Reshaping a minibinder against a Micromonosporaceae helix-turn-helix protein

A tryptophan, the only one in the binding site, sat in a loop just before a helix rich in leucine and arginine. The site belonged to a helix-turn-helix protein from Micromonosporaceae, and the binder was a 69-residue design with two helices joined by a loop. All structures and binding effects here were computed, and would need experiments to confirm them.

Target sequence: MNVFTLVTENNRDDSGLDVLRRRLQLAHQEARRPTYRMIGGQTGLSASTICRIFTARKPPAWDNLRRVLEALGIPAETVDETWHELWLNAENDAHPIPVQLVEGLSVPGREHCPDCGAWIADTDTHDSLHRRLDRLERLVRRLSAEQLQTP

Starting binder: SPSRREKREIGIDVAEEARRFAEAIVKDASVNIAVLGSLEDMAEELEVAERHFETLERLLREARRRLLA

Here is the predicted structure of the unmutated complex.
């Protein structure tokens, strides 16, 4: 546990890369720990690339990770469902979208729409959303005026 | 009170506007998420998009009921 975790959040924000690496190390053990050279032979990747995938301080390229997972015997369905999501979480944590002022927009964090709760990054885009909702509601109401008078 | 022909014409407009609303939901969510810096904030924004799609579903169900009434 570190100081930054204590200040803002509980510990659920631990690095997605740490989660990915732990799961990959477990998958390697479950595959009976093939050498990086053996994995390289099956994937077409160099042993140094394989080593970097298992020990990386940044997420590997998805295509490289996918090849390693297949070489470890993980079914394609599990790779595409479970592991792709783990990789996306690691990628998002390593390259977070900046919380910086986009030109002409307010800083996020307090800029929720009072009507729907959205983070408003672009006022014109968000206003267009609400105009579309309002138009759709009006069209449906034109159907309802007849029905409300009957019941 | 709309006639059967008027209800048909309104139904066509409902379908087109529903498509436009769905496109706006996705566009708004993508623009908002792009400036968020935490996974929690991004998840909250996806929840907003989910609620808008739920609203779309409700409106389409209501329109269907009114067309059949």
């Amino acid at each position: 546990m570190n100081v930054f975790t204590l200040v803002t959040e509980n510990n659920r924000d631990d690095s997605g890369l740490d989660v990915l690496r732990r799961r990959l190390q477990l998958a390697h053990q479950e595959a009976r720990r093939p050498t990086y050279r053996m994995i390289g032979g099956q994937t077409g990747l160099s042993a140094s690339t394989i080593c970097r995938i298992f020990t990386a301080r940044k997420p590997p390229a998805w295509d490289n990770l996918r090849r390693v997972l297949e070489a470890l015997g993980i079914p394609a369905e599990t790779v595409d469902e479970t592991w792709h999501e783990l990789w996306l979480n690691a990628e998002n944590d390593a390259h977070p979208i900046p919380v910086q002022l986009v030109e002409g927009l307010s800083v996020p964090g307090r800029e929720h729409c009072p009507d729907c709760g959205a983070w408003i990054a672009d006022t014109d885009t968000h206003d267009s959303l609400h105009r579309r909702l309002d138009r759709l509601e009006r069209l449906v109401r034109r159907l309802s005026a007849e029905q409300l008078q009957t019941p | 009170s709309p006639s059967r022909r008027e209800k048909r014409e309104i139904g066509i407009d409902v379908a087109e506007e529903a498509r436009r609303f769905a496109e706006a939901i996705v566009k708004d969510a993508s623009v908002n998420i792009a400036v968020l810096g935490s996974l929690e904030d991004m998840a909250e924004e996806l929840e907003v998009a989910e609620r808008h799609f739920e609203t779309l579903e409700r409106l389409l169900r209501e329109a269907r009921r009114r067309l059949l009434a």

Each mutant was compared with the baseline, the best design up to then. Below, residues numbered 69 or lower are the binder's, and all higher numbers are the target's.

The first mutant had serine in place of Glu17, which formed salt bridges from the first helix to target Arg132 and Arg135, and phenylalanine in place of His52, which lay against Cys116 and Leu129 from the second. It came out ahead in the prediction and became the baseline. In a shifted pose, Ser17 only grazed the target, while Phe52 also reached His130. The nonpolar ring probably suited that patch, though neither swap was tested alone.

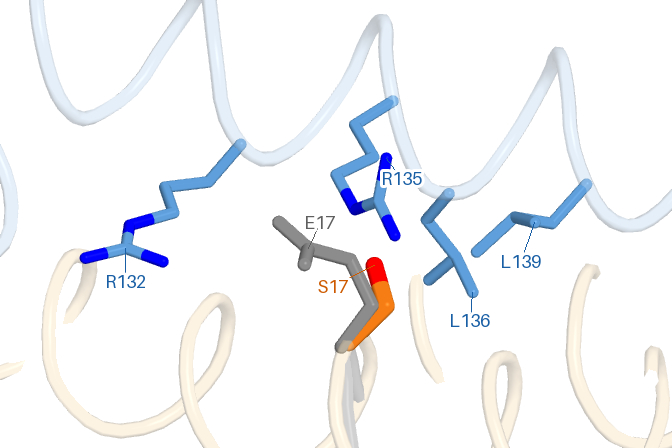
Serine in place of Glu17 near target Arg132, Arg135, Leu136 and Leu139, with the old side chain gray, the new one orange and the target blue. Here and below, any dashes link polar atoms that lie close in one sampled model; the description keeps to bonds found in a majority of the models.

Next came glutamine in place of Arg20, leucine for Phe52, isoleucine for Leu56 and glutamine for Arg65. Arg20 had sat near the like-charged Arg132, Leu56 had brushed Leu136, and Arg65 had paired with Glu146. The swaps were predicted to weaken binding. The pose moved and Gln20 hydrogen-bonded to Arg132, but losing the salt bridge and most contact at 52 probably cost more.

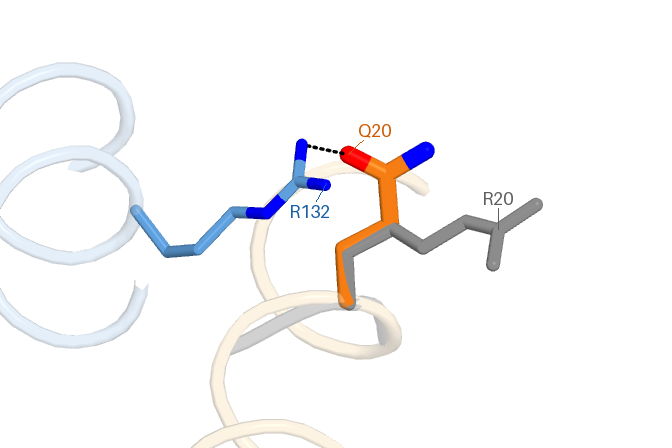
Glutamine in place of Arg20 beside target Arg132.

Another mutant carried isoleucine in place of Ser17, threonine for Val35, tyrosine for Phe53 and lysine for Leu56. Val35, in the loop, had touched Val102 and Ala121, while Phe53 had no regular partner. This one fell far behind in the prediction. No reliable complex emerged, leaving the cause open.

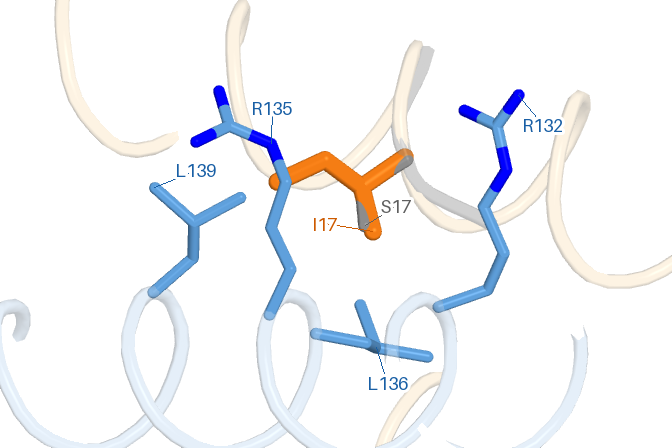
Isoleucine in place of Ser17 near target Arg132, Arg135, Leu136 and Leu139.

Glycine in place of Asp28, which hydrogen-bonded to target His126, came with arginine for Leu56 and, at positions without lasting contacts, asparagine for Arg19 and glutamine for Gly37. Predicted binding weakened greatly, and the pose was uncertain. Glycine cannot supply that side-chain bond and may have loosened the helix.

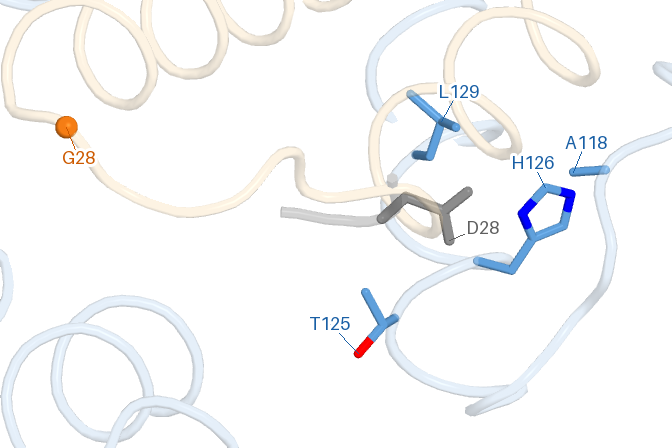
Glycine in place of Asp28 near target Thr125, His126 and Leu129.

Asparagine in place of Ser17 was combined with aspartate for Pro2, isoleucine for Val26 and methionine for Glu45. Pro2 had met Leu143, Val26 had no stable partner, and Glu45 had hydrogen-bonded to the backbone of Trp119, the site's tryptophan. The mutant came out far behind, with no dependable predicted pose. Methionine's inability to replace that bond may have contributed.

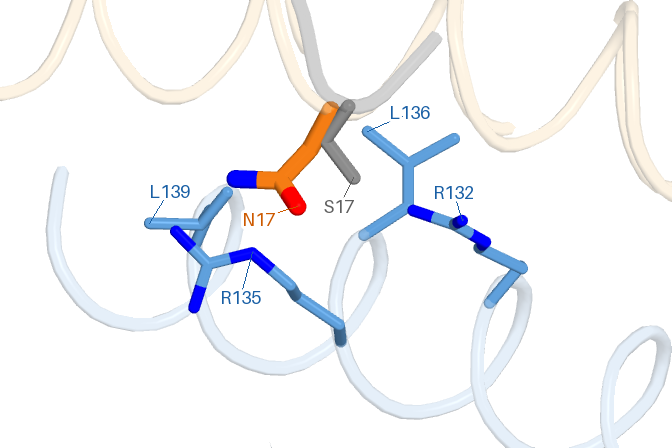
Asparagine in place of Ser17 near target Arg132, Arg135, Leu136 and Leu139.

Glutamate then went in place of the lightly engaged Ser17, and glutamine in place of Phe52, which rested against Cys116, Leu129 and His130. The pair was predicted to weaken binding. The original salt bridges returned, but Gln52 hardly reached the target, suggesting that they could not compensate for the missing ring.

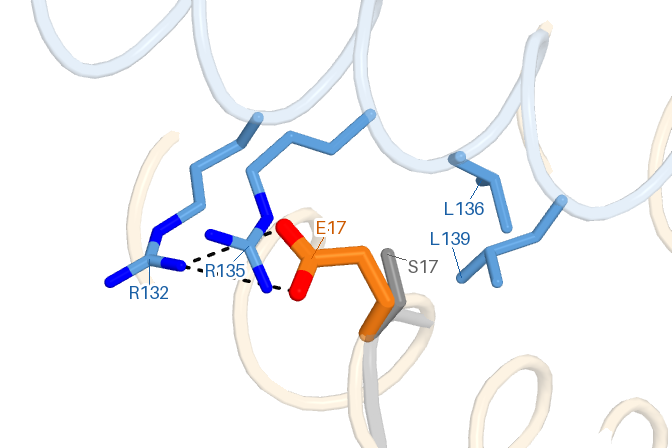
Glutamate in place of Ser17 near target Arg132, Arg135, Leu136 and Leu139.

Tyrosine in place of Phe52 was tried with proline for Arg19, isoleucine for Lys27, which touched Thr125, and aspartate for Leu36, which touched Trp119. The prediction put this mutant far behind and gave no trustworthy pose. Proline tends to break helices, so tyrosine was not necessarily responsible.

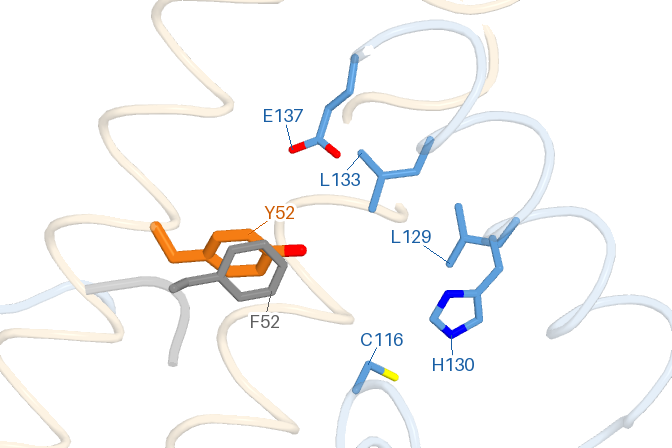
Tyrosine in place of Phe52 near target Cys116, Leu129 and His130.

The following mutant had tyrosine in place of Lys7, phenylalanine for Arg51, serine for Phe52 and glycine for Ala63. Lys7 had met Leu143, Arg51 had hydrogen-bonded to the Cys116 backbone, and Ala63 had met Val140. Binding was predicted to weaken sharply, and the binder could not be placed reliably. Removing both the ring and its neighbor's bond plausibly undid the hold near Cys116.

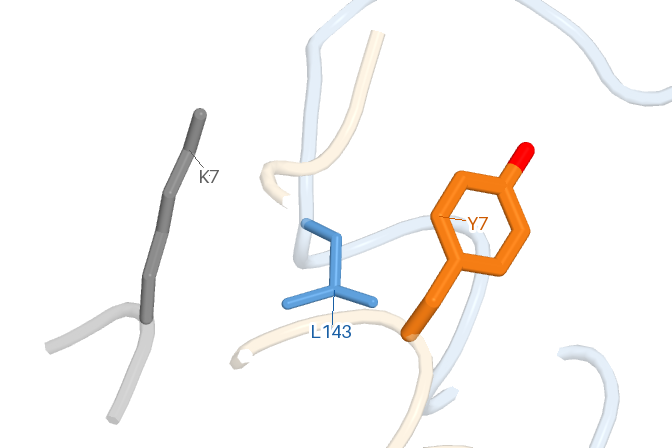
Tyrosine in place of Lys7 beside target Leu143.

Tyrosine in place of Phe21, which lay among Leu129, Arg132 and Leu133, accompanied leucine for Pro2, glutamate for Ser17 and alanine for the noncontacting Glu54. This combination came out behind in the prediction. Tyr21 also reached Leu136, Leu2 still met Leu143, and Glu17 regained its salt bridges, so the contacts did not explain the setback.

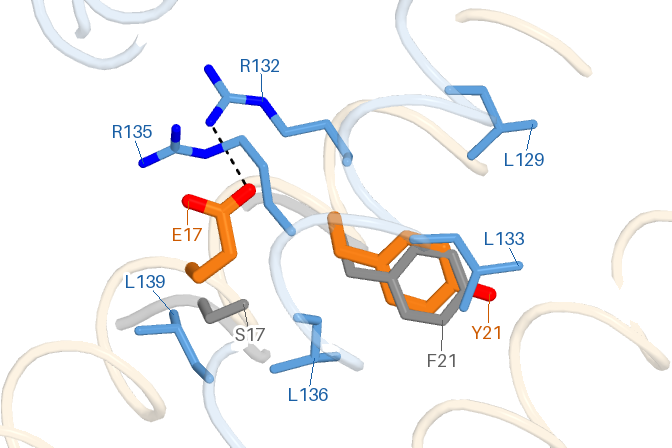
Tyrosine in place of Phe21 and glutamate in place of Ser17 near target Leu129, Arg132, Arg135 and Leu136.

Leucine in place of Pro2 appeared again, with isoleucine for Val14 and glycines for Val35 and Arg66. Val14 had touched Leu139, Val35 had made a backbone bond with Arg110, and Arg66 had hydrogen-bonded to Ser144 and the nearby target backbone. These swaps were predicted to strengthen binding, and all four entered the baseline. Ile14 now spanned Leu139, Val140 and Leu143, while Leu2 added a backbone bond to Glu146. Both glycines made little contact, Leu36 left Trp119, and Asn32 exchanged its bond to Trp119 for one to Arg110. Fuller nonpolar packing may have outweighed the losses.

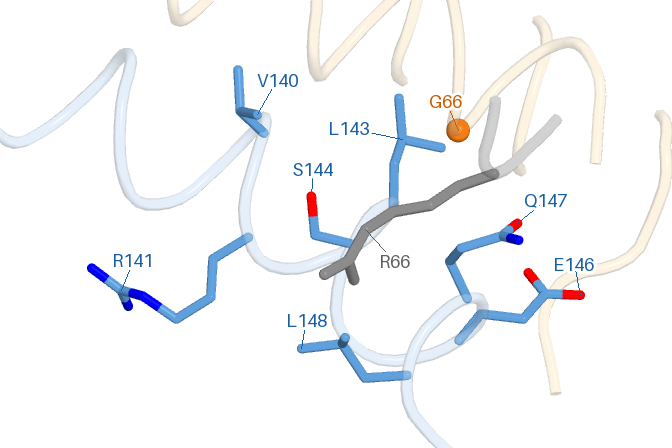
Glycine in place of Arg66 near target Val140, Leu143, Ser144, Glu146 and Gln147.

On that baseline came lysine in place of Glu23, glycine for Ser30, isoleucine for Val31 and lysine for Asp41. Glu23 had sat near the like-charged Asp93, Ser30 and Val31 by Pro98, and Asp41 against Val107. The mutant landed far behind in the prediction. Without a credible pose, any benefit from relieving the charge repulsion could not be judged.

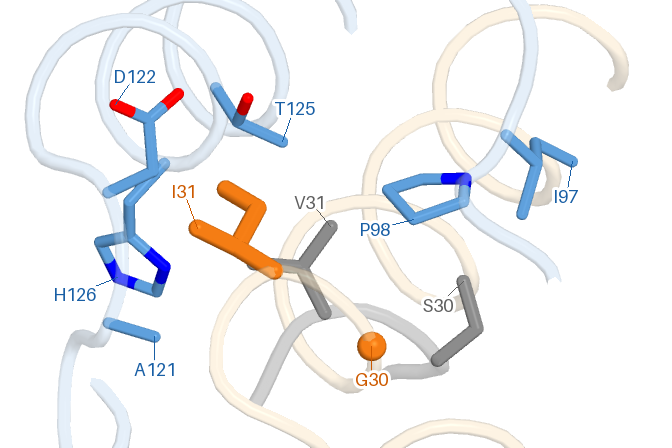
Isoleucine in place of Val31 and glycine in place of Ser30 near target Ile97, Pro98 and Ala121.

Tryptophan in place of both Ser17 and Glu45 was joined by valine for Asp13, which touched Leu139, and methionine for Val26, by then against Ile97. Predicted binding was much weaker, with no settled pose. The bulky rings may have crowded the interface, one of them at the expense of the bond to Trp119.

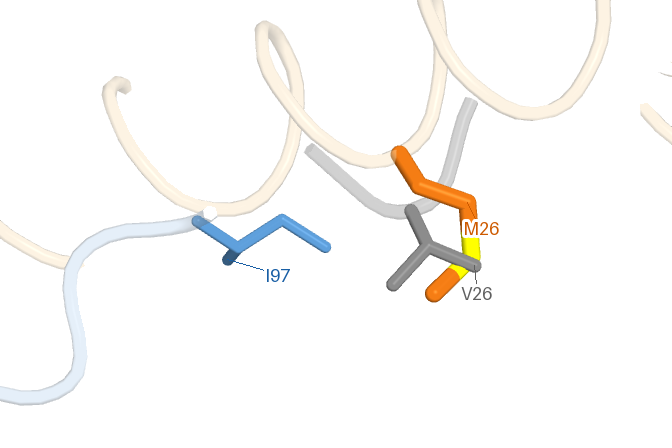
Methionine in place of Val26 beside target Ile97.

Another set put glutamate in place of both Lys27 and Asp28, near Thr125, with serine for Thr55, which skimmed Leu133, and phenylalanine for Leu59, which nestled against Leu136, Glu137 and Val140. It came out far behind in the prediction, its placement unresolved. Larger side chains at 28 and 59 perhaps fitted poorly.

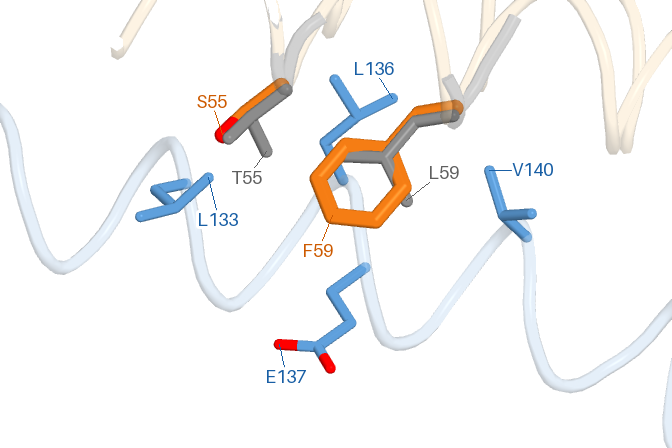
Phenylalanine in place of Leu59 and serine in place of Thr55 near target Leu133, Leu136, Glu137 and Val140.

Valine in place of Ile14 came with arginine for Lys27, phenylalanine for Glu62 and alanine for Leu67. Glu62 had grazed Val140, and Leu67 had shared Leu143 with Ile14. A large loss of binding was predicted, and the pose was doubtful. Shortening two side chains around Leu143 was a possible cause.

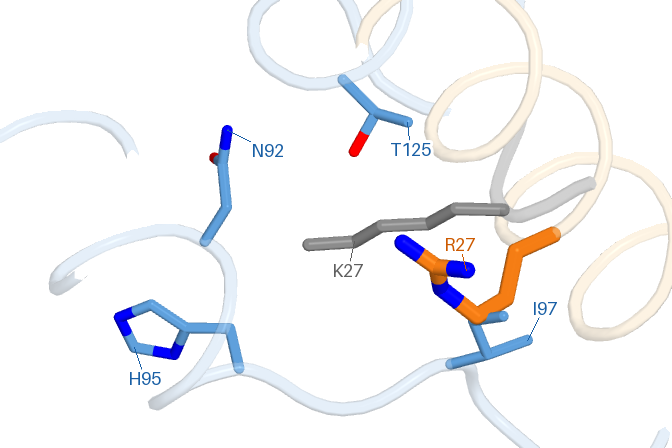
Arginine in place of Lys27 near target Ile97 and Thr125.

Threonine in place of Ile10, which met Arg142 and Leu143, was combined with valine for Ile25, which met Leu129. Arginine for Glu16 and aspartate for Glu44 altered positions with little or no contact. The prediction left this mutant far behind, without a convincing complex. Trimming both isoleucines may have thinned the nonpolar packing.

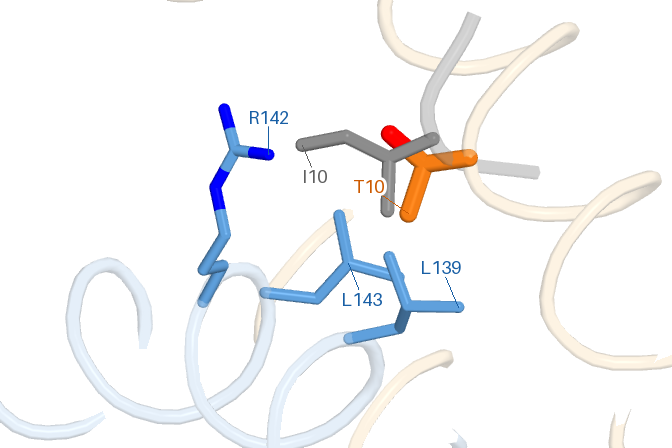
Threonine in place of Ile10 near target Leu139, Arg142 and Leu143.

Arginine in place of Asp28, the partner of His126, was paired with methionine for Ala63, which lightly touched Val140 and Leu143. Together they were predicted to weaken binding severely, and no clear pose formed. Like glycine and glutamate, arginine may have failed to reproduce the short aspartate's bond, although position 28 never changed alone.

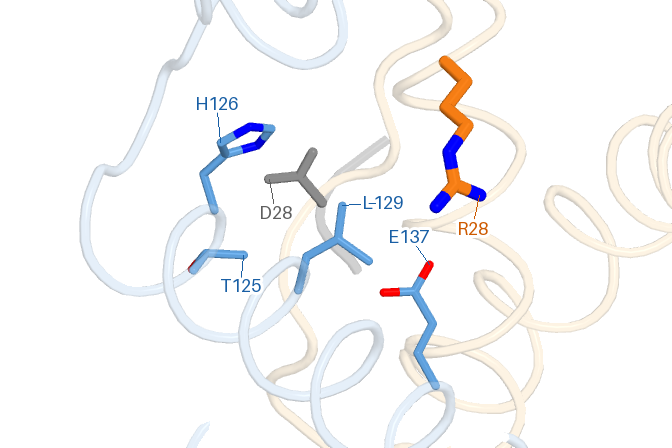
Arginine in place of Asp28 near target Thr125, His126 and Leu129.

Alanine in place of both Lys27 and Val31 came with asparagine for Asp41 and arginine for Glu44. Lys27 had touched Ile97 and Thr125, Val31 had met Pro98, Asp41 had met Val107, and Glu44 had no regular partner. The mutant came out ahead in the prediction and became the baseline. The alanines and Asn41 made only faint contact, but Arg44 reached Leu105 and Ala69 met Gln147, while Asp28 left Thr125. The new contacts or the helix-favoring alanines may have helped.

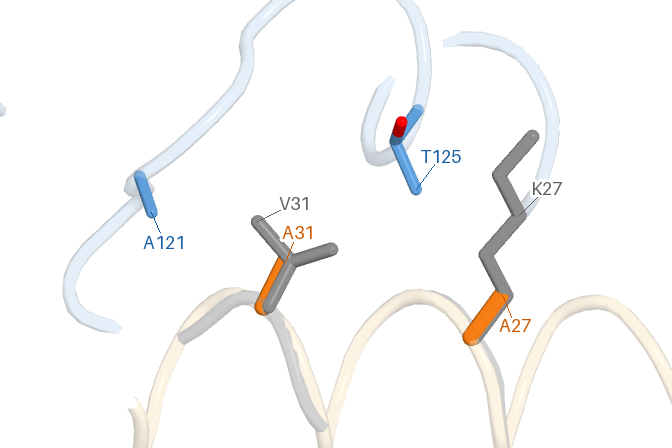
Alanine in place of Val31 and Lys27 near target Ala121 and Thr125.

That mutant was the best overall, far ahead of the start in the prediction and with a confidently modelled interface. It kept Leu2, Ile14, Ser17, Ala27, Ala31, Gly35, Asn41, Arg44, Phe52 and Gly66.

Final binder: SLSRREKREIGIDIAESARRFAEAIVADASANIAGLGSLENMARELEVAERFFETLERLLREARRGLLA

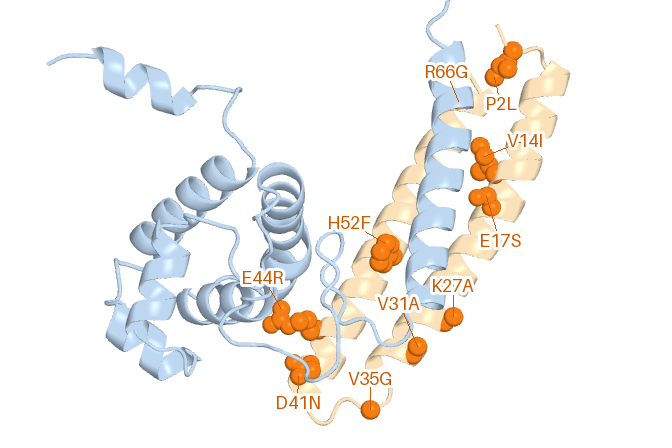
The final complex, with the target pale blue, the binder pale orange and side chains that differ from the start as orange spheres.

For this target, the predictions favored nonpolar cover along its helix: phenylalanines at binder positions 21 and 52 and isoleucine at 25 around Leu129, leucine at 59 against Leu136 and Val140, and isoleucines at 10 and 14 with leucines at 2 and 67 around Leu143. They also favored retaining the hydrogen bonds from Asp28 to His126, and from Glu45 and Arg51 to the backbone of Trp119 and Cys116. A small serine sufficed at 17, despite the target arginines nearby. Since swaps always came in groups, the cautions remain inferences: avoid giving up the phenylalanine at 52, shortening the side chains at 10, 14, 25 and 67, replacing those polar anchors, or putting proline within a helix.